Designing a minibinder against a CdiI immunity protein

The target was a CdiI immunity protein domain-containing protein from Gammaproteobacteria, and the sequence used may represent one domain of it. The binding site was a mostly helical surface with adjoining loops, on which nonpolar side chains lay among small polar residues and charged groups, many of them acidic.

Target sequence: MINNREISAIITLIKDFDYEMLDDKEWRDLQSIDPSNDEQLLRIFNQICVSTYDDLDMHSKDLIKSSLSKVLSSSDFDYQIILGQLNMPFEPIENPKYFFALLWLALFKKEF

Starting minibinder, 63 residues long: MSELKKVIKEVDKEVKNGKDPAVEYLIKYVKENGISIAELEFAAQELGMSARLQKLVKEYRKR

A model of the two together, with the target as the first chain:
Amino acid sequence: MINNREISAIITLIKDFDYEMLDDKEWRDLQSIDPSNDEQLLRIFNQICVSTYDDLDMHSKDLIKSSLSKVLSSSDFDYQIILGQLNMPFEPIENPKYFFALLWLALFKKEF
Amino acid sequence: MSELKKVIKEVDKEVKNGKDPAVEYLIKYVKENGISIAELEFAAQELGMSARLQKLVKEYRKR
């Protein structure tokens, strides 16, 4: 069972997409992203989330990886537990599991 | 730690009042206690602290 610390670790990684974290220009630039387009999502994940992840200490990296693995391995995880805490410029995310699978690919350079 | 949670909440109050330098006290606290900046970020998110505090901590980690 995923706990609040694990959920928060995942949220912290993608928090840079949240309305409150973006200035007006950043928000407008991200609004052009089509969340159904793999190449566009991978590009912004590589530009934004990977640099955040790479700067973390090993314990924190391990927590994010194990937490994301738990979420992606679950057949019944409610992704609104994570996504409902964010207001992203490219919502709605029609396939949340796939969204996080692409994030995994960006972080770890292989499919989940 | 319950002490970390109290310090985070107190510093968040100061930051929401525009006293951004209060974040330096929080950074000093975590360094003195062997808590990484990433652990601080995770705790601040778990506690629902302001975006202003979270931005300041993130900027500090990049230094």

The binder met the target mainly through its third and fourth helices. On helix 3, A38 lay against target L56, F42 against target A9, T12, S60 and I64, Q45 against target S8 and I11, and E46 against target R5. Helix 4 faced target D16, E20 and M21. All structures and changes in binding described here came from computation, not from measurement. Each design was made from the running best and compared with it.

The first design carried Q45G, which removed the helix 3 side chain resting on target S8 and I11. The mutation was predicted to be very harmful, and the binder could no longer be placed reliably on the target. Glycine offers no side chain for packing and tends to destabilize a helix, so either effect may have contributed.

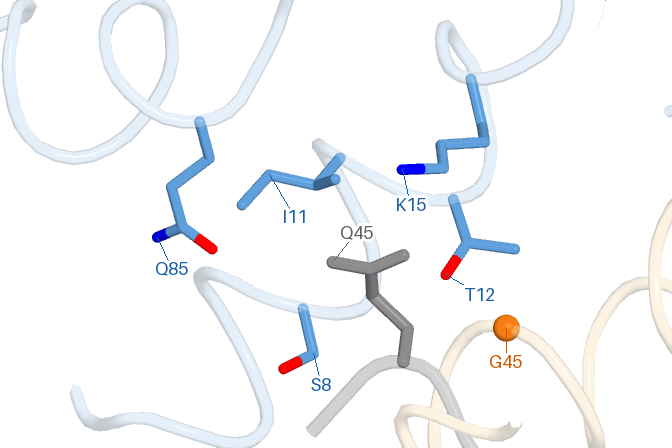
Binder mutation Q45G near target S8, I11, T12, K15 and Q85, with the old side chain gray, the new one orange and target residues blue, as in all the close-ups. The close-ups each come from a single predicted structure, whose polar contacts are dashed; only those that persist from model to model count as bonds in the text.

A51S added a hydroxyl to a small helix 4 residue that touched target E20. The predicted effect was positive, and this design became the running best. The serine kept the E20 contact, while the gains appeared on helix 3: binder E41 met target T12, Q45 formed a hydrogen bond to target Q85, and E46 made a backbone hydrogen bond with target S8. A small polar residue may have suited the acidic neighbor and let the whole binder settle more favorably.

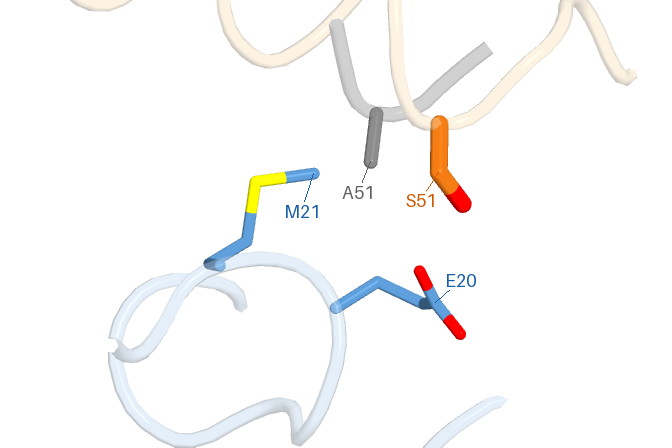
Binder mutation A51S beside target E20 and M21.

With S51 carried forward, E41Y put an aromatic ring in place of the helix 3 glutamate lying against target T12. This design was far less likely to bind, by the model. The tyrosine still touched T12, but binder F42 no longer did, and hydrogen bonds from binder S36 to target D57 and from binder Q45 to target K15 disappeared. The ring may have disturbed the seating of its neighbors.

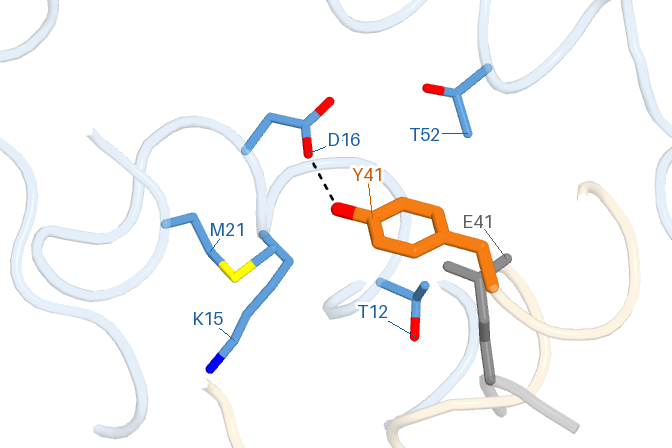
Binder mutation E41Y with target T12, K15, D16, M21 and T52.

The next design combined A38T/E39L/Q45S/K62N. On helix 3, A38 had grazed target L56, D57 and S60, and E39 had grazed target H59 and S60. Binder Q45 had rested on target S8 and I11 while hydrogen bonding to K15 and Q85, and K62, in the binder's terminal loop, had formed a salt bridge with target D16. The combination underperformed severely in silico and gave no dependable binding arrangement. Serine lacks the reach of glutamine and asparagine lacks the charge of lysine, so both were plausible causes, but no single mutation could be blamed.

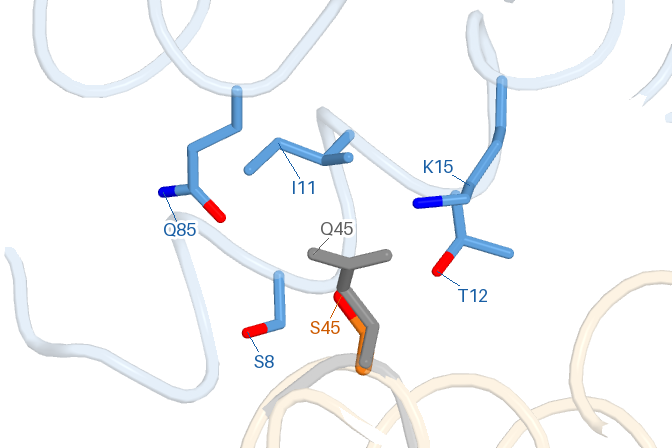
Binder mutation Q45S, superimposed on the earlier pose, with target S8, I11, T12, K15 and Q85.

E46R reversed the charge of a helix 3 residue that lay against target N4 and R5 and shared a backbone hydrogen bond with S8. It was predicted to diminish binding greatly, and the model found no convincing placement for the binder. The likely difficulty was that a long, positive side chain now faced the equally positive target R5.

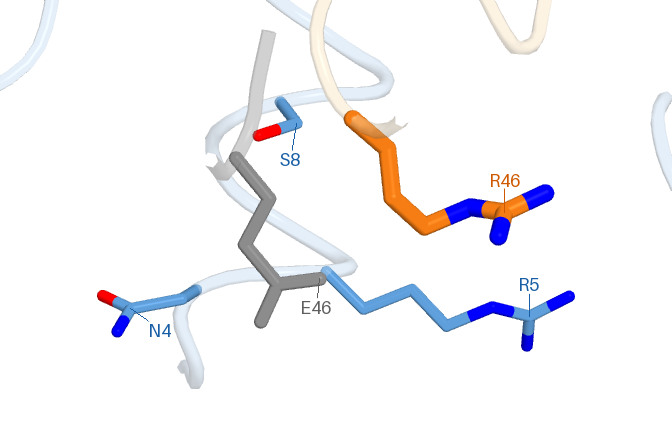
Binder mutation E46R near target N4, R5 and S8.

K62A trimmed the terminal-loop lysine that paired with target D16. The predicted effect was strongly negative. Alanine made no lasting contact with the target, which suggested that the salt bridge had been an important tether for this end of the binder, even though it came from outside the helices.

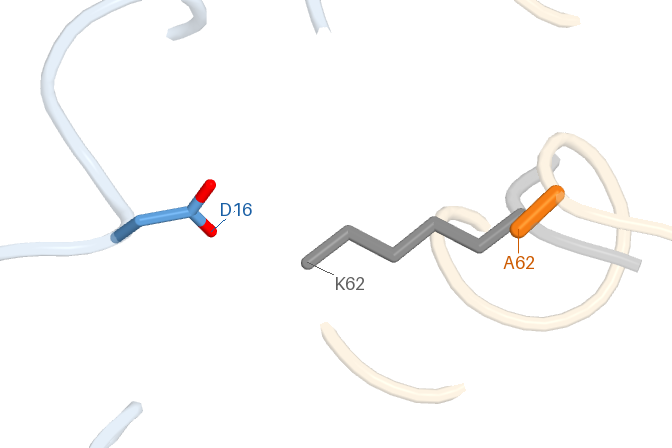
Binder mutation K62A and target D16.

At the other end of the chain, M1R replaced a loop residue that had no regular contact with the target. This design was less likely to bind, by the model. The arginine found no partner either, yet the binder shifted. Its S36 and A38 moved onto target D55 and L56, while links to target D57, T12 and K15 were lost. The contacts did not explain how so remote a mutation produced the shift.

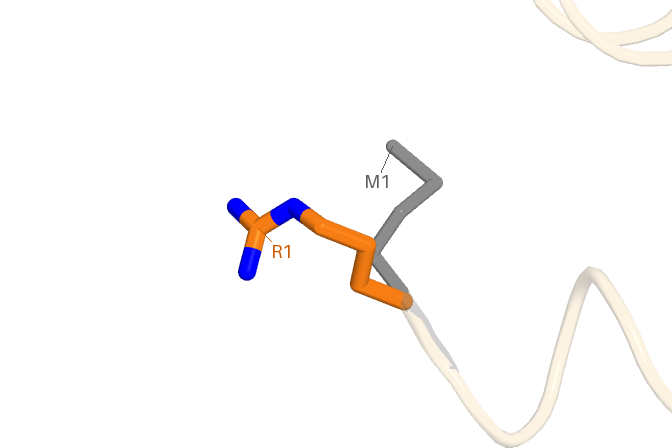
Binder mutation M1R, with the old binder superimposed on the new pose and no target residue near enough to draw.

M1V/F42L/E46Y/S51L altered that same free end along with three interface positions. Binder F42 had nestled among target A9, T12, S60, L63 and I64, E46 had met target N4, R5 and S8, and S51 had touched target E20. Together the mutations were predicted to be very harmful. V1 stayed clear of the target, L42 kept most of the ring's partners but exchanged T12 for L56 and a backbone hydrogen bond with S8, Y46 retained the glutamate's contacts, and L51 lay against target D18 and E20. Hydrogen bonds elsewhere were rearranged. Losing the ring at 42 or placing leucine between two acids may have been costly, although the effects could not be separated.

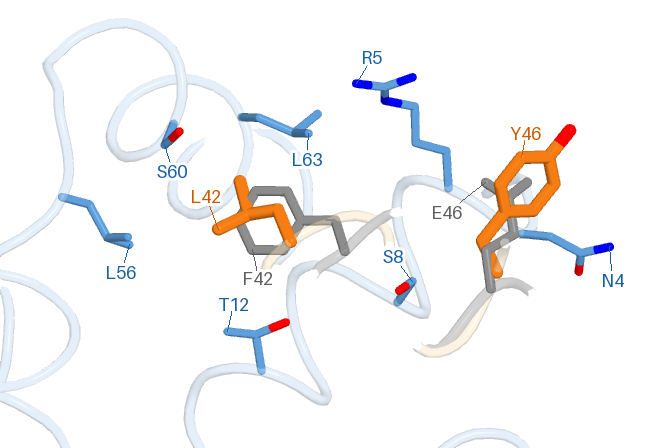
Binder mutations F42L/E46Y with target N4, R5, S8, T12, L56, S60 and L63.

A38K introduced a long, charged side chain where the helix 3 alanine had only brushed target L56, D57 and S60. The design underperformed by a wide margin in silico. The lysine hydrogen bonded to target T52 and lay along T52 and D55, but the binder moved, bringing its E39 close to the like-charged target D57 and giving up contacts with target T12 and K15. Making room for lysine apparently cost more than its new interactions returned.

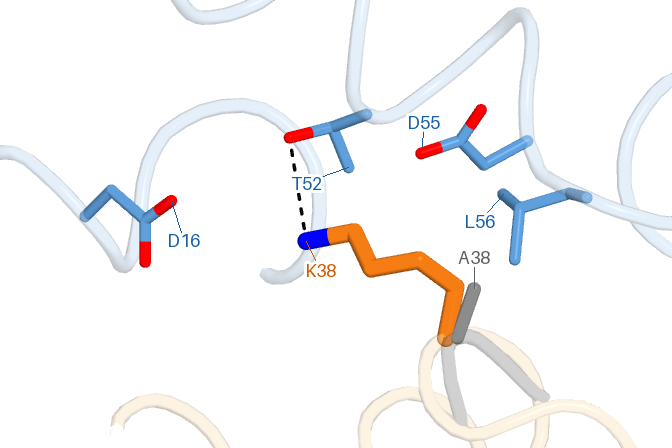
Binder mutation A38K, with the old binder superimposed on the new pose, near target D16, T52, D55 and L56.

A38H placed a ring at the same lightly engaged position. It was predicted to diminish binding sharply. Histidine settled against target D55 and L56, but binder S36 lost its hydrogen bond to target D57, and binder E41 and R61 parted from target T12 and L56, respectively. Taken with the lysine result, this suggested that position 38 had little tolerance for bulk.

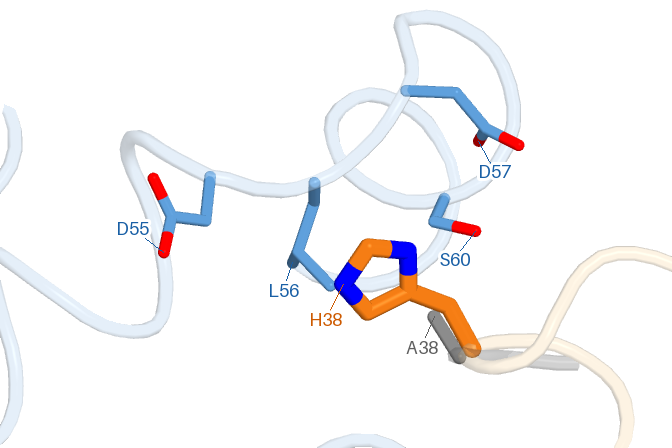
Binder mutation A38H beside target D55, L56, D57 and S60.

F42N substituted a small amide for the helix 3 ring that spanned target A9, T12, S60, L63 and I64. The predicted effect was severely negative, and no trustworthy complex emerged. Phenylalanine probably served as a hydrophobic anchor. Asparagine could cover much less of this largely nonpolar patch, and its amide would be costly to remove from water.

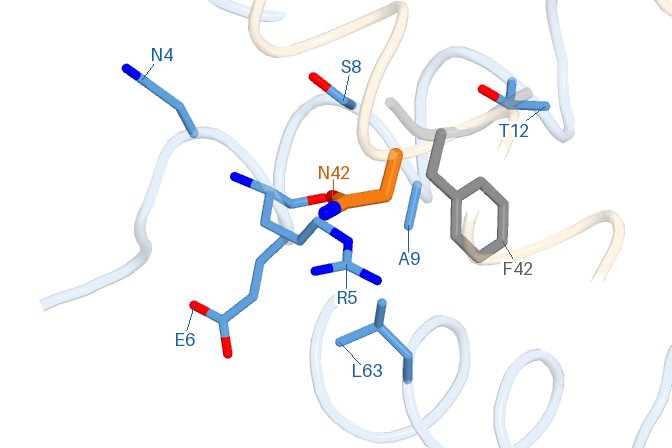
Binder mutation F42N, superimposed on the earlier pose, with target N4, R5, E6, S8, A9, T12 and L63.

E41M exchanged the glutamate next to target T12 for a flexible, uncharged side chain. By the model, this design was much less likely to bind. Methionine only skimmed target T12 and M21. Binder S36 switched from target D57 to the backbone of D55, A38 gained contact with target D55 and L56, and Q45 lost its hydrogen bonds to target K15 and Q85. As with tyrosine, the damage may have come from changes at neighboring residues.

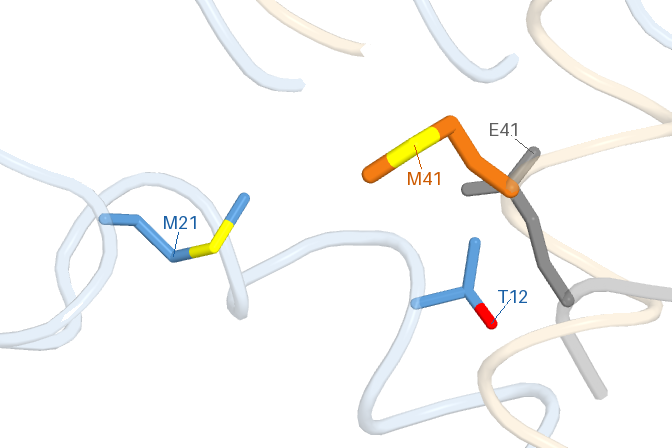
Binder mutation E41M near target T12 and M21.

K9L/E41L/E46Q/E59K spread mutations over three helices. Neither K9 on helix 1 nor E59 on helix 4 had a steady partner on the target, whereas E41 had touched target T12 and E46 had met target N4, R5 and S8. The combination was predicted to boost binding and became the running best. Q46 lay against target R5 and hydrogen bonded to its backbone, while L9, L41 and K59 made no lasting target contact. The binder shifted so that A38 rested on target D55 and L56 and E39 reached L56. In exchange, binder S36 lost target D57, F42 lost target L63, and Q45 lost target K15.

Glutamine, unlike a charged glutamate, can donate a hydrogen bond from its side chain, which may have favored the new arrangement, but none of the four mutations was tested alone. The result also showed that glutamate was not indispensable at 41, and that contacts lost in several weaker designs could be spared in a different pose.

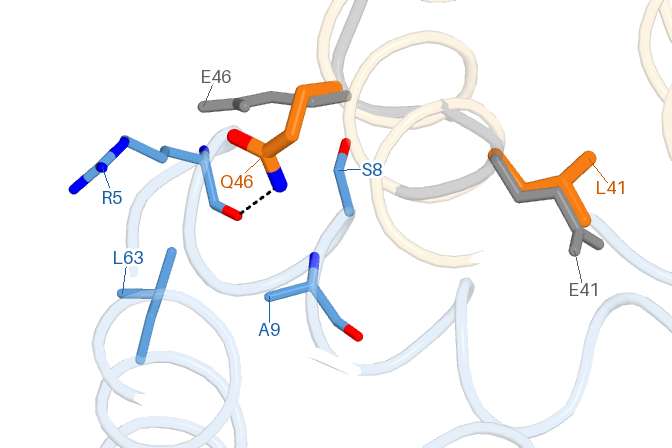
Binder mutations E41L/E46Q, with the old binder superimposed on the new pose, near target R5, S8, A9 and L63.

On this new background, E39Q neutralized a helix 3 glutamate that touched target L56 and D57, hydrogen bonded to the D57 backbone and to S60, and sat near the negative charge of D57. The mutation was predicted to be harmless but no real gain, and it was not carried forward. Glutamine kept the hydrogen bonds and the D57 contact. Binder S36 gained a bond to the backbone of target D55, while positions 38 and 39 both lost target L56. Any relief from charge repulsion may have been offset by looser packing.

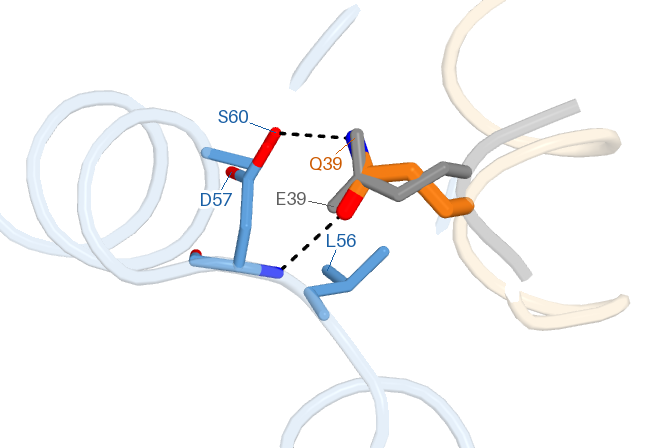
Binder mutation E39Q with target L56, D57 and S60.

A43E added an acid at a helix 3 position with no persistent target contact. The design underperformed in silico. The glutamate did not engage the target either, so the contacts offered no explanation, though a larger, charged residue next to F42 might have disturbed the binder's own packing.

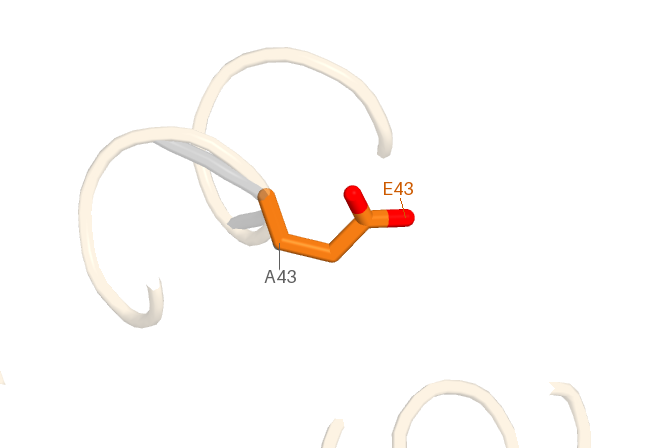
Binder mutation A43E, with no target residue near enough to draw.

Q54Y enlarged a helix 4 residue that leaned on target M21. It was predicted to be very harmful. Tyrosine kept M21 and also reached target K15, while binder S51 traded its hydrogen bond with K15 for one with target E20. Binder K58 gained a salt bridge to target D16, but K55 lost its bond to the backbone of target L22, and A38 lost target L56. The ring seemed to have intruded near K15 and displaced a better set of interactions.

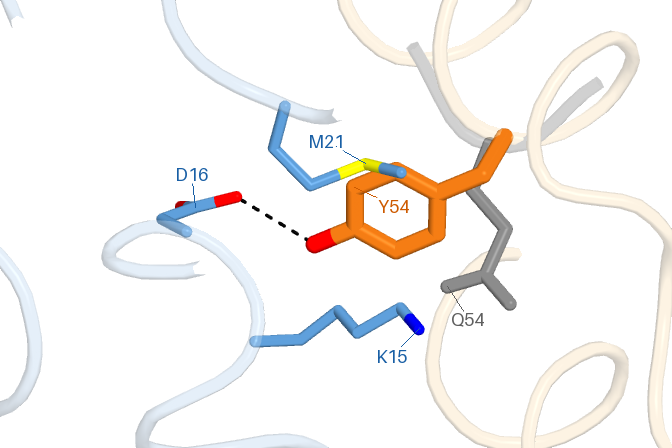
Binder mutation Q54Y beside target K15, D16 and M21.

E39R/S51N/K55M/R61L changed polar residues across the interface. Binder E39 had hydrogen bonded to the backbone of target D57 and to S60. On helix 4, S51 had bonded to target K15 and touched E20, and K55 had lain on target M21 while bonding to the L22 backbone. In the terminal loop, R61 had formed a salt bridge with target D16. The predicted effect was strongly negative, and the binder's position became uncertain. Methionine and leucine could not supply the polar side-chain interactions of the residues they replaced, which was a plausible cause, though the mutations at 39 and 51 may also have mattered.

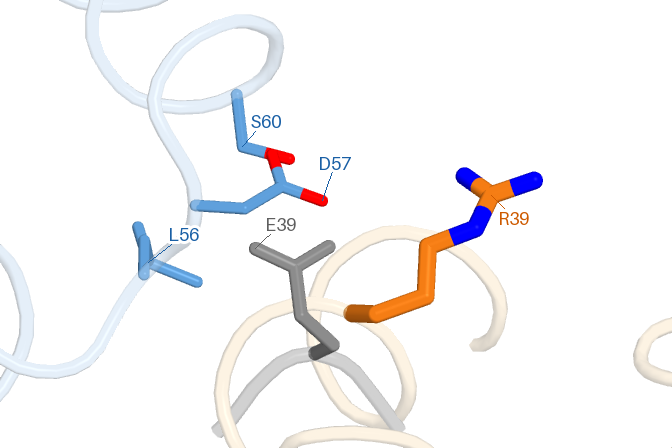
Binder mutation E39R, superimposed on the earlier pose, with target L56, D57 and S60.

The best design overall carried K9L/E41L/E46Q/A51S/E59K. It far outperformed the starting binder in silico, and its interface was predicted with confidence.

Final sequence: MSELKKVILEVDKEVKNGKDPAVEYLIKYVKENGISIAELLFAAQQLGMSSRLQKLVKKYRKR

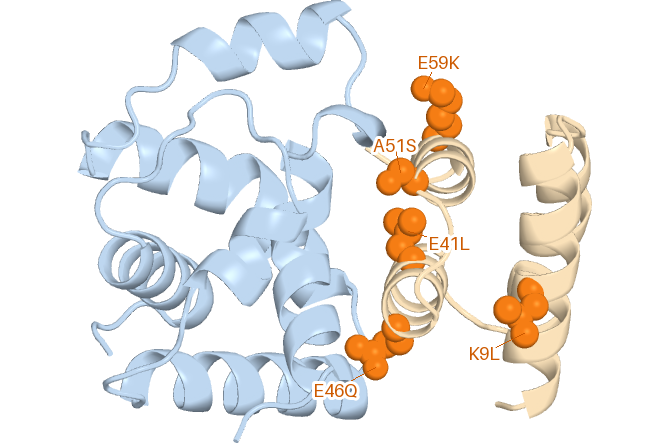
The whole final complex, with the target pale blue, the binder pale orange and side chains that differ from the start shown as orange spheres.

On helix 3, the predictions favored a large hydrophobic anchor, F42, set among target A9, T12, L56, S60 and I64. Around it they favored a small alanine at 38, a glutamate or glutamine at 39 to bond with the backbone of target D57 and with S60, and a glutamine at 45 to cover target S8 and I11. Opposite target R5, the best design had a neutral glutamine at 46. On helix 4, the favored pattern was a small polar S51 near target K15 and E20, with Q54, K55 and K58 gathered around target M21 and K58 also pairing with target E26. A basic residue in the terminal loop, first K62 and in the final pose R61, met target D16.

The predictions disfavored bulk at binder position 38, a small polar residue at 42, an acid at 43, glycine at 45, arginine at 46, tyrosine at 54 and removal of the charge facing target D16. Tyrosine and methionine were also disfavored at 41, where leucine was accepted as part of a combination. New contacts made by a larger side chain did not ensure better predicted binding, because they often came with losses elsewhere in the interface.